Designing a minibinder for a Lachnospiraceae GNAT family acetyltransferase

The target is a GNAT family acetyltransferase from Lachnospiraceae.

Target sequence: MIDRHSLLALNFYKKSPFTGSDGNMRYRVEKIEFPIPDTEDEKEVKLQATIWPGPFAFAKTDEEKMTRQTADFSEEGLCALVDWLNEKQPEF

Starting binder sequence: GDEDDDDEFARLLRELEEYIRHFIDQMDKLLEFFKEGRIDKDDVEEDFFEYQDQFNGEFDEDEFKDFGDFKRRFEREAQEFRREIYRV

This is the structural model for those sequences.
């Protein structure tokens, strides 16, 4: 089971993705940005979790094996991703 | 203020401790995959390199005075992990 404290503080994700594993489930949590419609340079920032079956790293795993979930870039969103990861983990 | 800096310093120390604990835990899991023959040395290095880059990029030694101790601790754990991989 993944604890919220296992996924570092929210501020970490402003600069870097975070990769981990729980059993055979591997995961990556990262910031993603979407252009905001009708603005020139503004972007909406969200969190995205990607999961895939182990044992290989993200870069060596086929995209077809990956599942993704997004959430608001906020403490609540990060907690929601933790819940989602734990919900999915038994499938691996 | 200086009191605000002390509180932020305490928070940064906790974050560094948590990161190092997470690193150790994840390296133990990768070592298990490696010993089971499910991944090879190059696969292990891929994940290990990512953690090392994150540590160097996320925790700037110029931001607080005790960073050197955490850097030495991280480097010791990283070296121990590498020794395990090459020993097997």
């Amino acid at each position: 089971m993944i604890d919220r404290h296992s996924l570092l503080a929210l501020n970490f994700y402003k600069k870097s993705p975070f990769t981990g594993s729980d059993g055979n489930m591997r995961y990556r949590v990262e910031k993603i940005e979407f252009p905001i419609p009708d603005t020139e340079d503004e972007k909406e920032v969200k969190l995205q979790a990607t999961i895939w079956p182990g044992p290989f790293a993200f870069a060596k795993t086929d995209e077809e094996k990956m599942t993704r979930q997004t959430a608001d870039f906020s403490e609540e969103g990060l907690c929601a991703l933790v819940d989602w990861l734990n919900e999915k983990q038994p499938e691996f | 203020g200086d009191e605000d800096d002390d509180d932020e310093f305490a928070r940064l120390l906790r974050e560094l401790e948590e990161y190092i604990r997470h690193f150790i835990d994840q390296m133990d899991k990768l070592l298990e995959f490696f010993k089971e023959g499910r991944i090879d040395k190059d696969d292990v290095e891929e994940d290990f390199f990512e953690y090392q880059d994150q540590f160097n990029g996320e925790f700037d030694e110029d931001e607080f005075k005790d960073f050197g101790d955490f850097k030495r601790r991280f480097e010791r754990e990283a070296q121990e992990f590498r020794r395990e991989i090459y020993r097997v």

Every structure and binding outcome described here comes from computation, not from measurement.

Q: What happens when the binder takes H to F at position 22, E to H at position 46 and D to E at position 47?

A: Predicted binding is weaker. In the starting design, H22 in helix 1 rests on the target's F18. In helix 2, E46 lies against the target's A57 and A59, and D47 forms a salt bridge with its R26. The candidate has no reliable modelled pose, so the fault cannot be traced, and the start remains the working design.

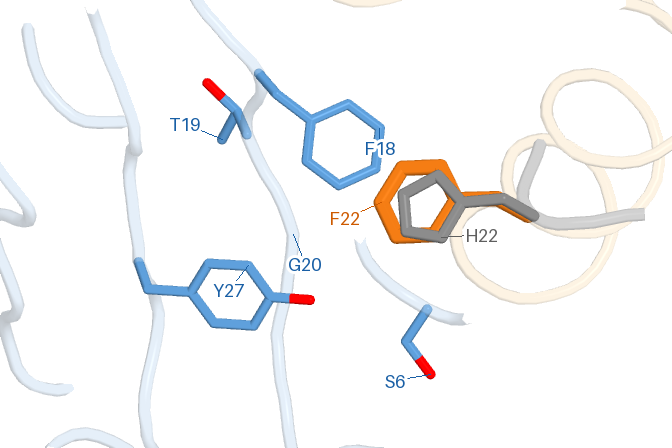
H to F at position 22 near the target's F18, T19 and G20, with the old side chain gray, the new one orange and target residues blue. Each close-up shows one of several predicted models, with close polar atoms joined by dashes; the discussion ignores those that don't recur across predictions.

Q: How does D to F at position 43, in helix 2, fare on its own?

A: It weakens predicted binding. D43 sits against the target's F56 and pairs with its K60. Phenylalanine might seem a natural neighbor for another aromatic ring, but it cannot form that salt bridge. No dependable pose emerges, so lost charge and added bulk are both plausible causes.

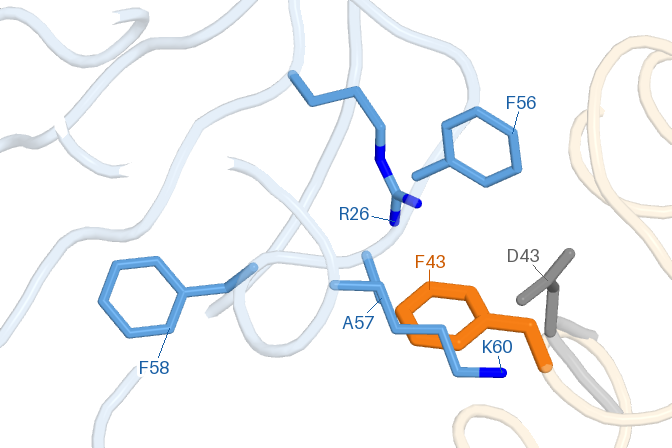
D to F at position 43, laid onto the earlier design's pose, near the target's F56, A57 and K60.

Q: What about R to S at position 38 with D to W at position 43?

A: Binding is predicted to be weaker. R38, in the loop after helix 1, hydrogen bonds to the target's N24 and touches its P55. Serine has far less reach, and tryptophan removes the acid facing the target's K60. Either could matter, but the candidate's placement is too uncertain to tell.

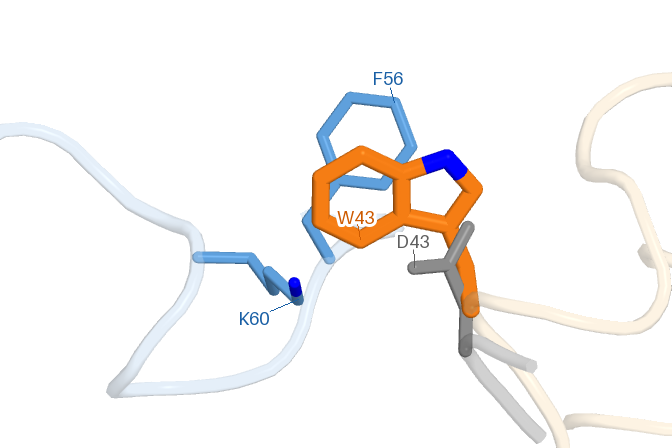
D to W at position 43 beside the target's F56 and K60.

Q: Suppose we make K to R at position 29, D to K at position 47 and E to V at position 50?

A: The prediction is for weaker binding, with no trustworthy pose. K29 in helix 1 hydrogen bonds to the backbone of the target's S21, which arginine could in principle also do. D47 and E50 pair with the target's R26 and R28. Reversing one charge and erasing the other probably suits these arginines poorly.

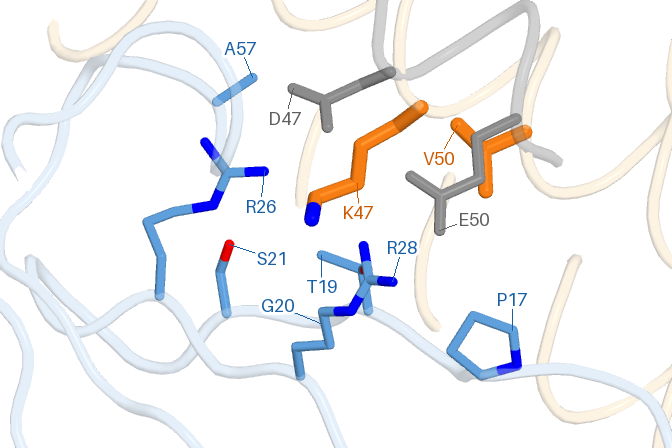
D to K at position 47 and E to V at position 50, near the target's T19, R26, R28 and A57.

Q: What follows from R to H at position 38 and Y to K at position 51?

A: Predicted binding weakens. Y51 in helix 2 hydrogen bonds to the backbone of the target's T19. Lysine replaces its rigid ring with a flexible, positive chain, while histidine may be too short for R38's bond to the target's N24. Without a settled pose, these remain guesses.

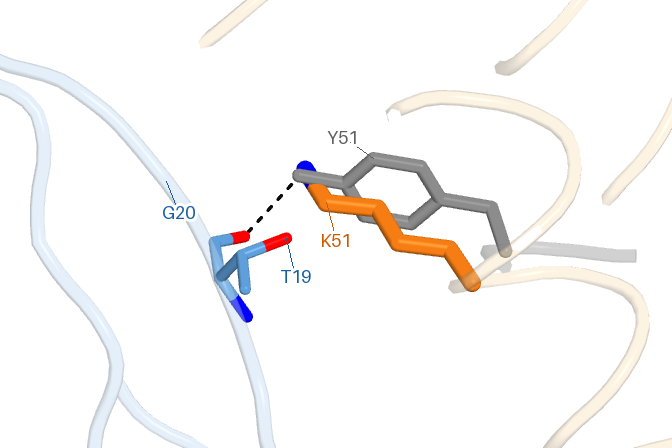
Y to K at position 51 beside the target's T19 and G20.

Q: How does the binder respond to H to R at position 22 and Q to R at position 54?

A: Its predicted binding is weaker, and it cannot be placed with confidence. H22 rests on the target's F18, and Q54 in helix 2 hydrogen bonds to the backbone of the target's P17. Both lie close to the same target strand, where long, charged side chains may be hard to accommodate.

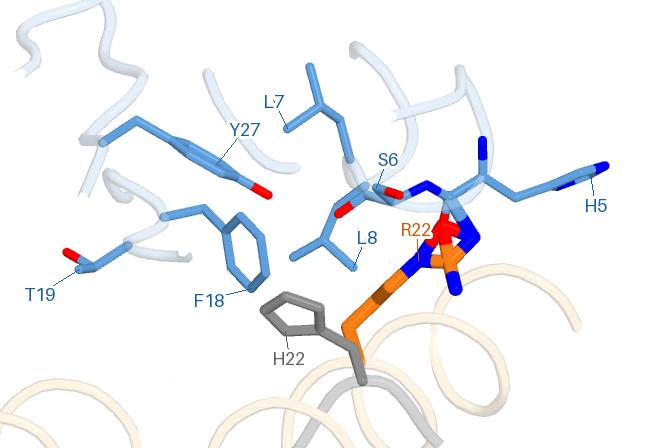
H to R at position 22 near the target's H5, L8, F18 and T19.

Q: What do E to W at position 46 and Q to Y at position 54 do?

A: Together they give weaker predicted binding. Large rings replace the glutamate beside the target's A57 and A59 and the glutamine bonded to its P17 backbone. Crowding is a possible explanation, though there is no reliable structure to check it against.

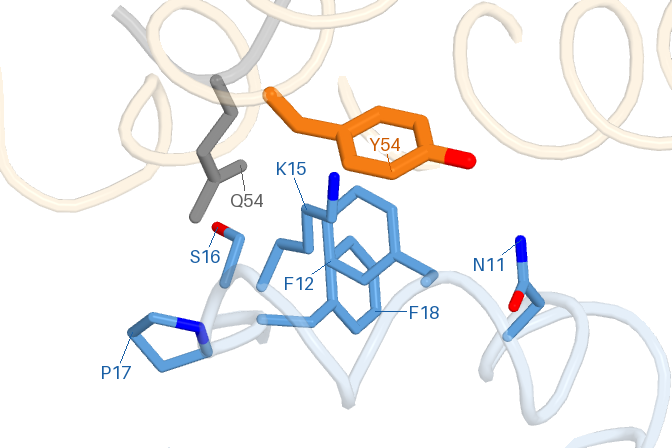
Q to Y at position 54 near the target's F12, S16, P17 and F18.

Q: Consider D to E at position 42, D to A at position 43 and E to D at position 58. What is the result?

A: Predicted binding is weaker, and the pose is uncertain. All three sit in helix 2. D42 only grazes the target's K60, but alanine at position 43 gives up the salt bridge to it. E58 lies against the target's F12, K15 and S16, and aspartate keeps its charge with less reach. The effects cannot be separated.

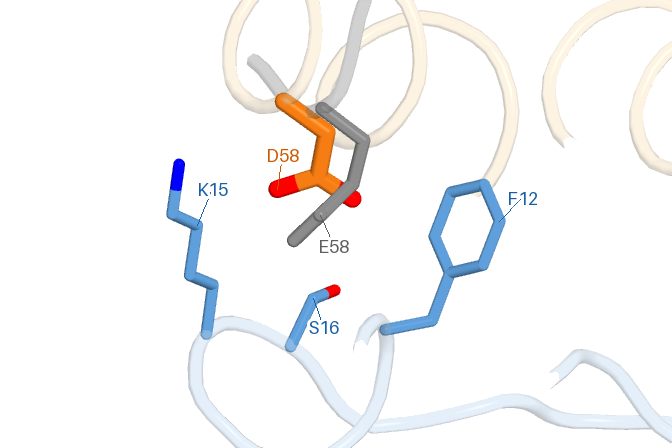
E to D at position 58 beside the target's F12, K15 and S16.

Q: What comes of K to R at position 29, L to Y at position 30 and Y to Q at position 51?

A: This candidate has weaker predicted binding and no dependable placement. L30 in helix 1 just brushes the target's R26, and tyrosine needs more room. The substitutions at 29 and 51 may disturb bonds to the backbone of the target's S21 and T19. The start is still the working design.

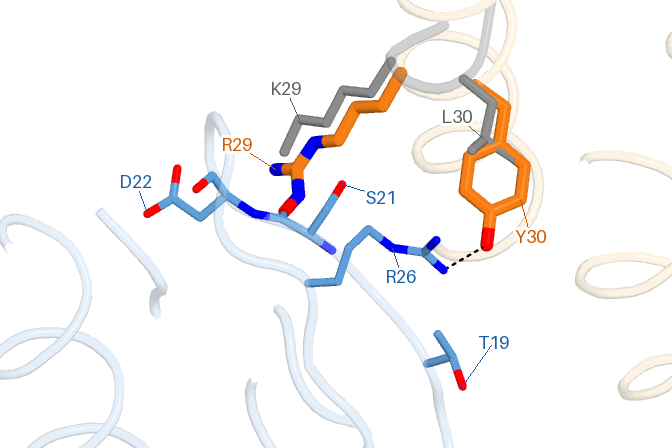
K to R at position 29 and L to Y at position 30, near the target's T19, S21, D22 and R26.

Q: How does E to Q at position 58 fare alone?

A: Predicted binding is much stronger. E58 simply lay against the target's F12, K15 and S16. Q58 still touches F12 and K15, and now hydrogen bonds to S16 and to the backbone of F12. Glutamine is about the size of glutamate, but its neutral amide can donate a hydrogen bond to a backbone carbonyl, which probably explains the gain.

The rest of the interface adjusts. The binder's Y19 gains contact with the target's F18, E50 reaches its T19, and E46 shifts from its A57 to its K60. The binder's K29 and R38 lose their hydrogen bonds, which suggests those were dispensable. This candidate becomes the working design.

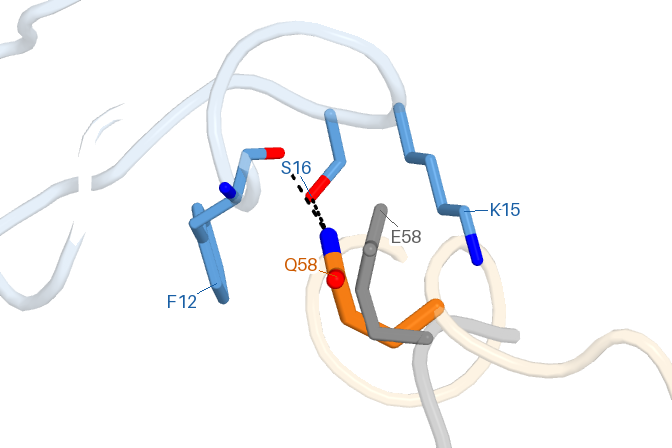
E to Q at position 58 beside the target's F12, K15 and S16.

Q: What happens with H to W at position 22 and Q to H at position 26?

A: Predicted binding becomes much weaker, with no credible pose. In the working design, H22 touches the target's F18 and bonds to its T19 backbone. Q26, a turn along helix 1, lies on the target's G20 and bonds to both the backbone and side chain of its S21. Bulkier, stiffer rings may be unable to reproduce this close polar fit.

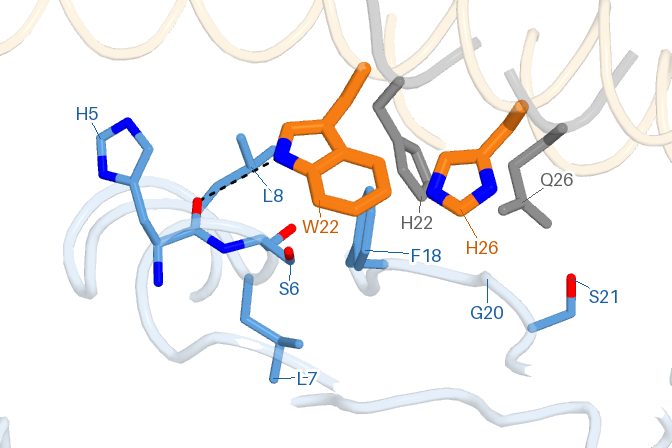
H to W at position 22 and Q to H at position 26, near the target's L8, F18, G20 and S21.

Q: What about R to E at position 11 and E to D at position 15, early in helix 1?

A: The pair strengthens predicted binding and is carried forward. R11 had no lasting contact, whereas E11 touches the target's A9 and hydrogen bonds to its N11. E15 touched only the target's A9, while D15 also meets L8 and bonds to the A9 backbone. These acids appear well placed to accept hydrogen bonds, though their shares of the gain are unknown.

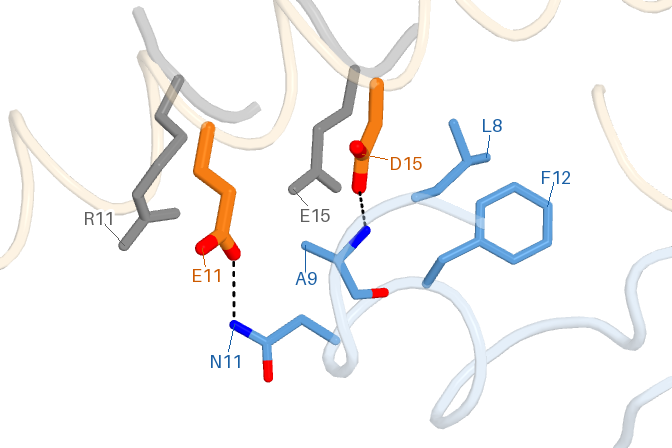
R to E at position 11 and E to D at position 15, beside the target's L8, A9, N11 and F12.

Q: How do E to Q at position 18, F to H at position 33 and E to A at position 46 turn out?

A: Predicted binding is stronger, and all three enter the working design. Q18 in helix 1 keeps glutamate's contact with the target's L8 and adds a hydrogen bond to its H5 backbone. H33, in the same helix, rests on the target's P55 as phenylalanine did. A46 still touches the target's K60 but leaves its A59. The new amide bond is an appealing explanation, but it is not tested separately.

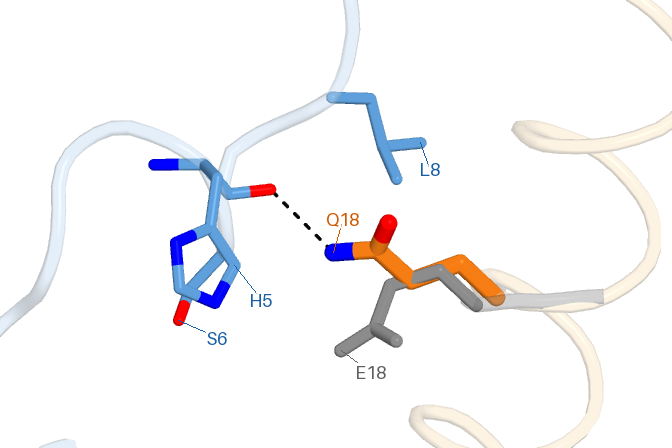
E to Q at position 18 beside the target's H5, S6 and L8.

Q: What is the effect of I to L at position 39, in the loop after helix 1?

A: Predicted binding is essentially unchanged. Leucine covers the target's P55 and F56 as isoleucine does, although the binder's R38 slips off P55. This greasy patch seems to accept either shape. The working design keeps I39.

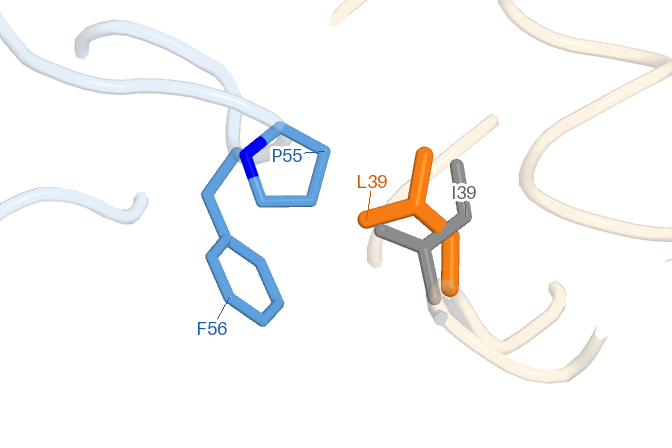
I to L at position 39 beside the target's P55 and F56.

Q: Suppose we make H to W at position 33 and Q to N at position 58?

A: Predicted binding is far weaker. W33 keeps contact with the target's P55 and adds its R26. N58 still touches the target's F12 and bonds to its S16, but loses the bonds to the F12 backbone and K15. Elsewhere, the binder's Q18 and Q54 lose bonds to the target's H5 and S16, while Q18 gains contact with its S6 and R38 bonds to its N24 again. Asparagine is probably too short here, although tryptophan may share the blame.

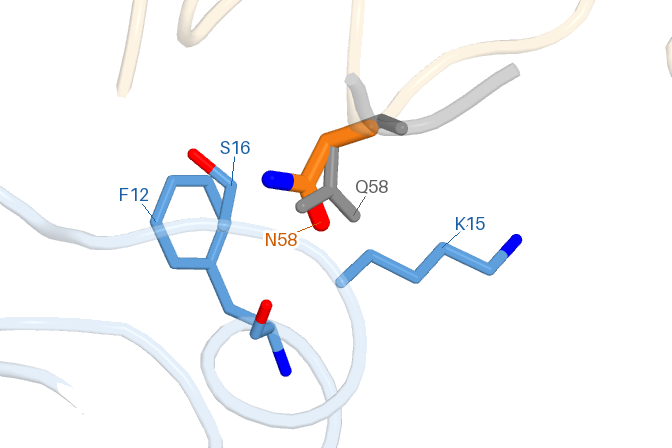
Q to N at position 58 beside the target's F12, K15 and S16.

Q: What results from Y to L at position 19, G to N at position 57 and Q to E at position 58?

A: Binding is predicted to be weaker. In helix 1, Y19 spans the target's L8, F12 and F18, whereas leucine misses F12. In helix 2, N57 bonds to the target's S16, which glycine hardly reached. E58 forms a salt bridge with the target's K15 but gives up glutamine's hydrogen bonds. The binder's Q18 moves its bond from the target's H5 to S6, D15 no longer rests on A9, and Q54 loses its bond to S16. The new contacts apparently do not repay the losses, consistent with the earlier preference for Q58.

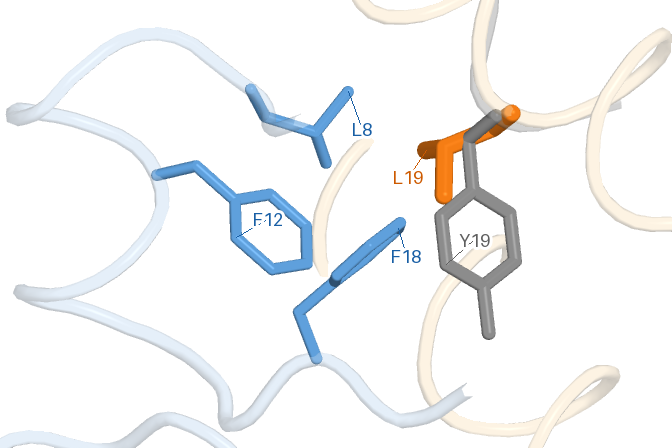
Y to L at position 19 beside the target's L8, F12 and F18.

Q: How does the binder fare with I to L at position 39, Q to E at position 54 and D to G at position 60?

A: Predicted binding stays about the same. L39 again covers the target's P55 and F56 while the binder's R38 leaves P55. E54 keeps glutamine's bonds to the target's S16 and T19 and its contact with P17 and F18, and also rests on T19. Binder position 60, in a loop, makes no lasting contact either way. The working design is retained.

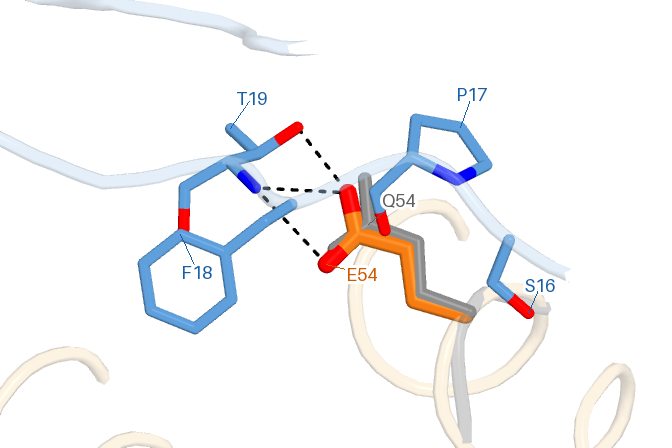
Q to E at position 54 beside the target's S16, P17, F18 and T19.

The best design overall carries E11, D15, Q18, H33, A46 and Q58. Its predicted binding is much stronger than the start's, and its interface is modelled with confidence.

Final binder sequence: GDEDDDDEFAELLRDLEQYIRHFIDQMDKLLEHFKEGRIDKDDVEADFFEYQDQFNGQFDEDEFKDFGDFKRRFEREAQEFRREIYRV

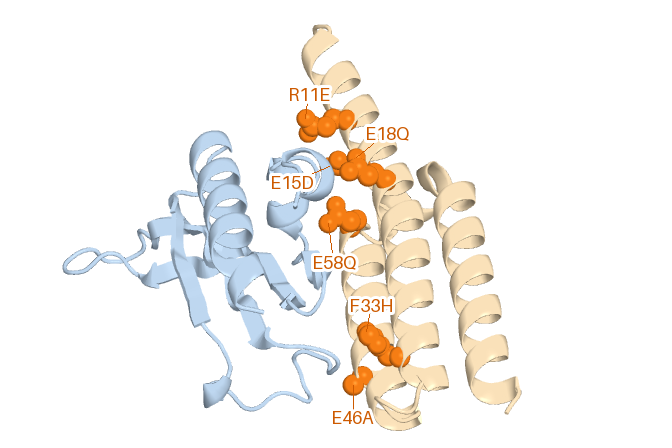
The final complex, with the target pale blue, the binder pale orange and side chains that differ from the start as orange spheres.

The predictions favor polar side chains sized to reach the target's backbone. The clearest case is glutamine at binder position 58, beside the target's F12, K15 and S16. Along helix 1, they favor E11, D15 and Q18 against the target's stretch from H5 to N11, with H22 and Q26 retained against its F18 to S21. Position 54 meets the same strand and appears to accept glutamine or glutamate.

The favored design also covers the target's hydrophobic patches, with Y19 over L8, F12 and F18, H33 on P55, and isoleucine or leucine at position 39 on P55 and F56. Its Y51 lies on the target's T19 and bonds to R26. Acids answer the target's positive charges: D43 faces K60, D47 faces R26, E50 faces R28, and E63 in helix 3 faces K15.

The predictions argue against replacing D43, removing the acids at 47 and 50, shortening or charging Q58, losing the tyrosines at 19 and 51, and putting bulkier side chains at 22, 26 or 54. Most of these warnings come from combined substitutions, so they are less certain than the single-substitution evidence for D43 and Q58.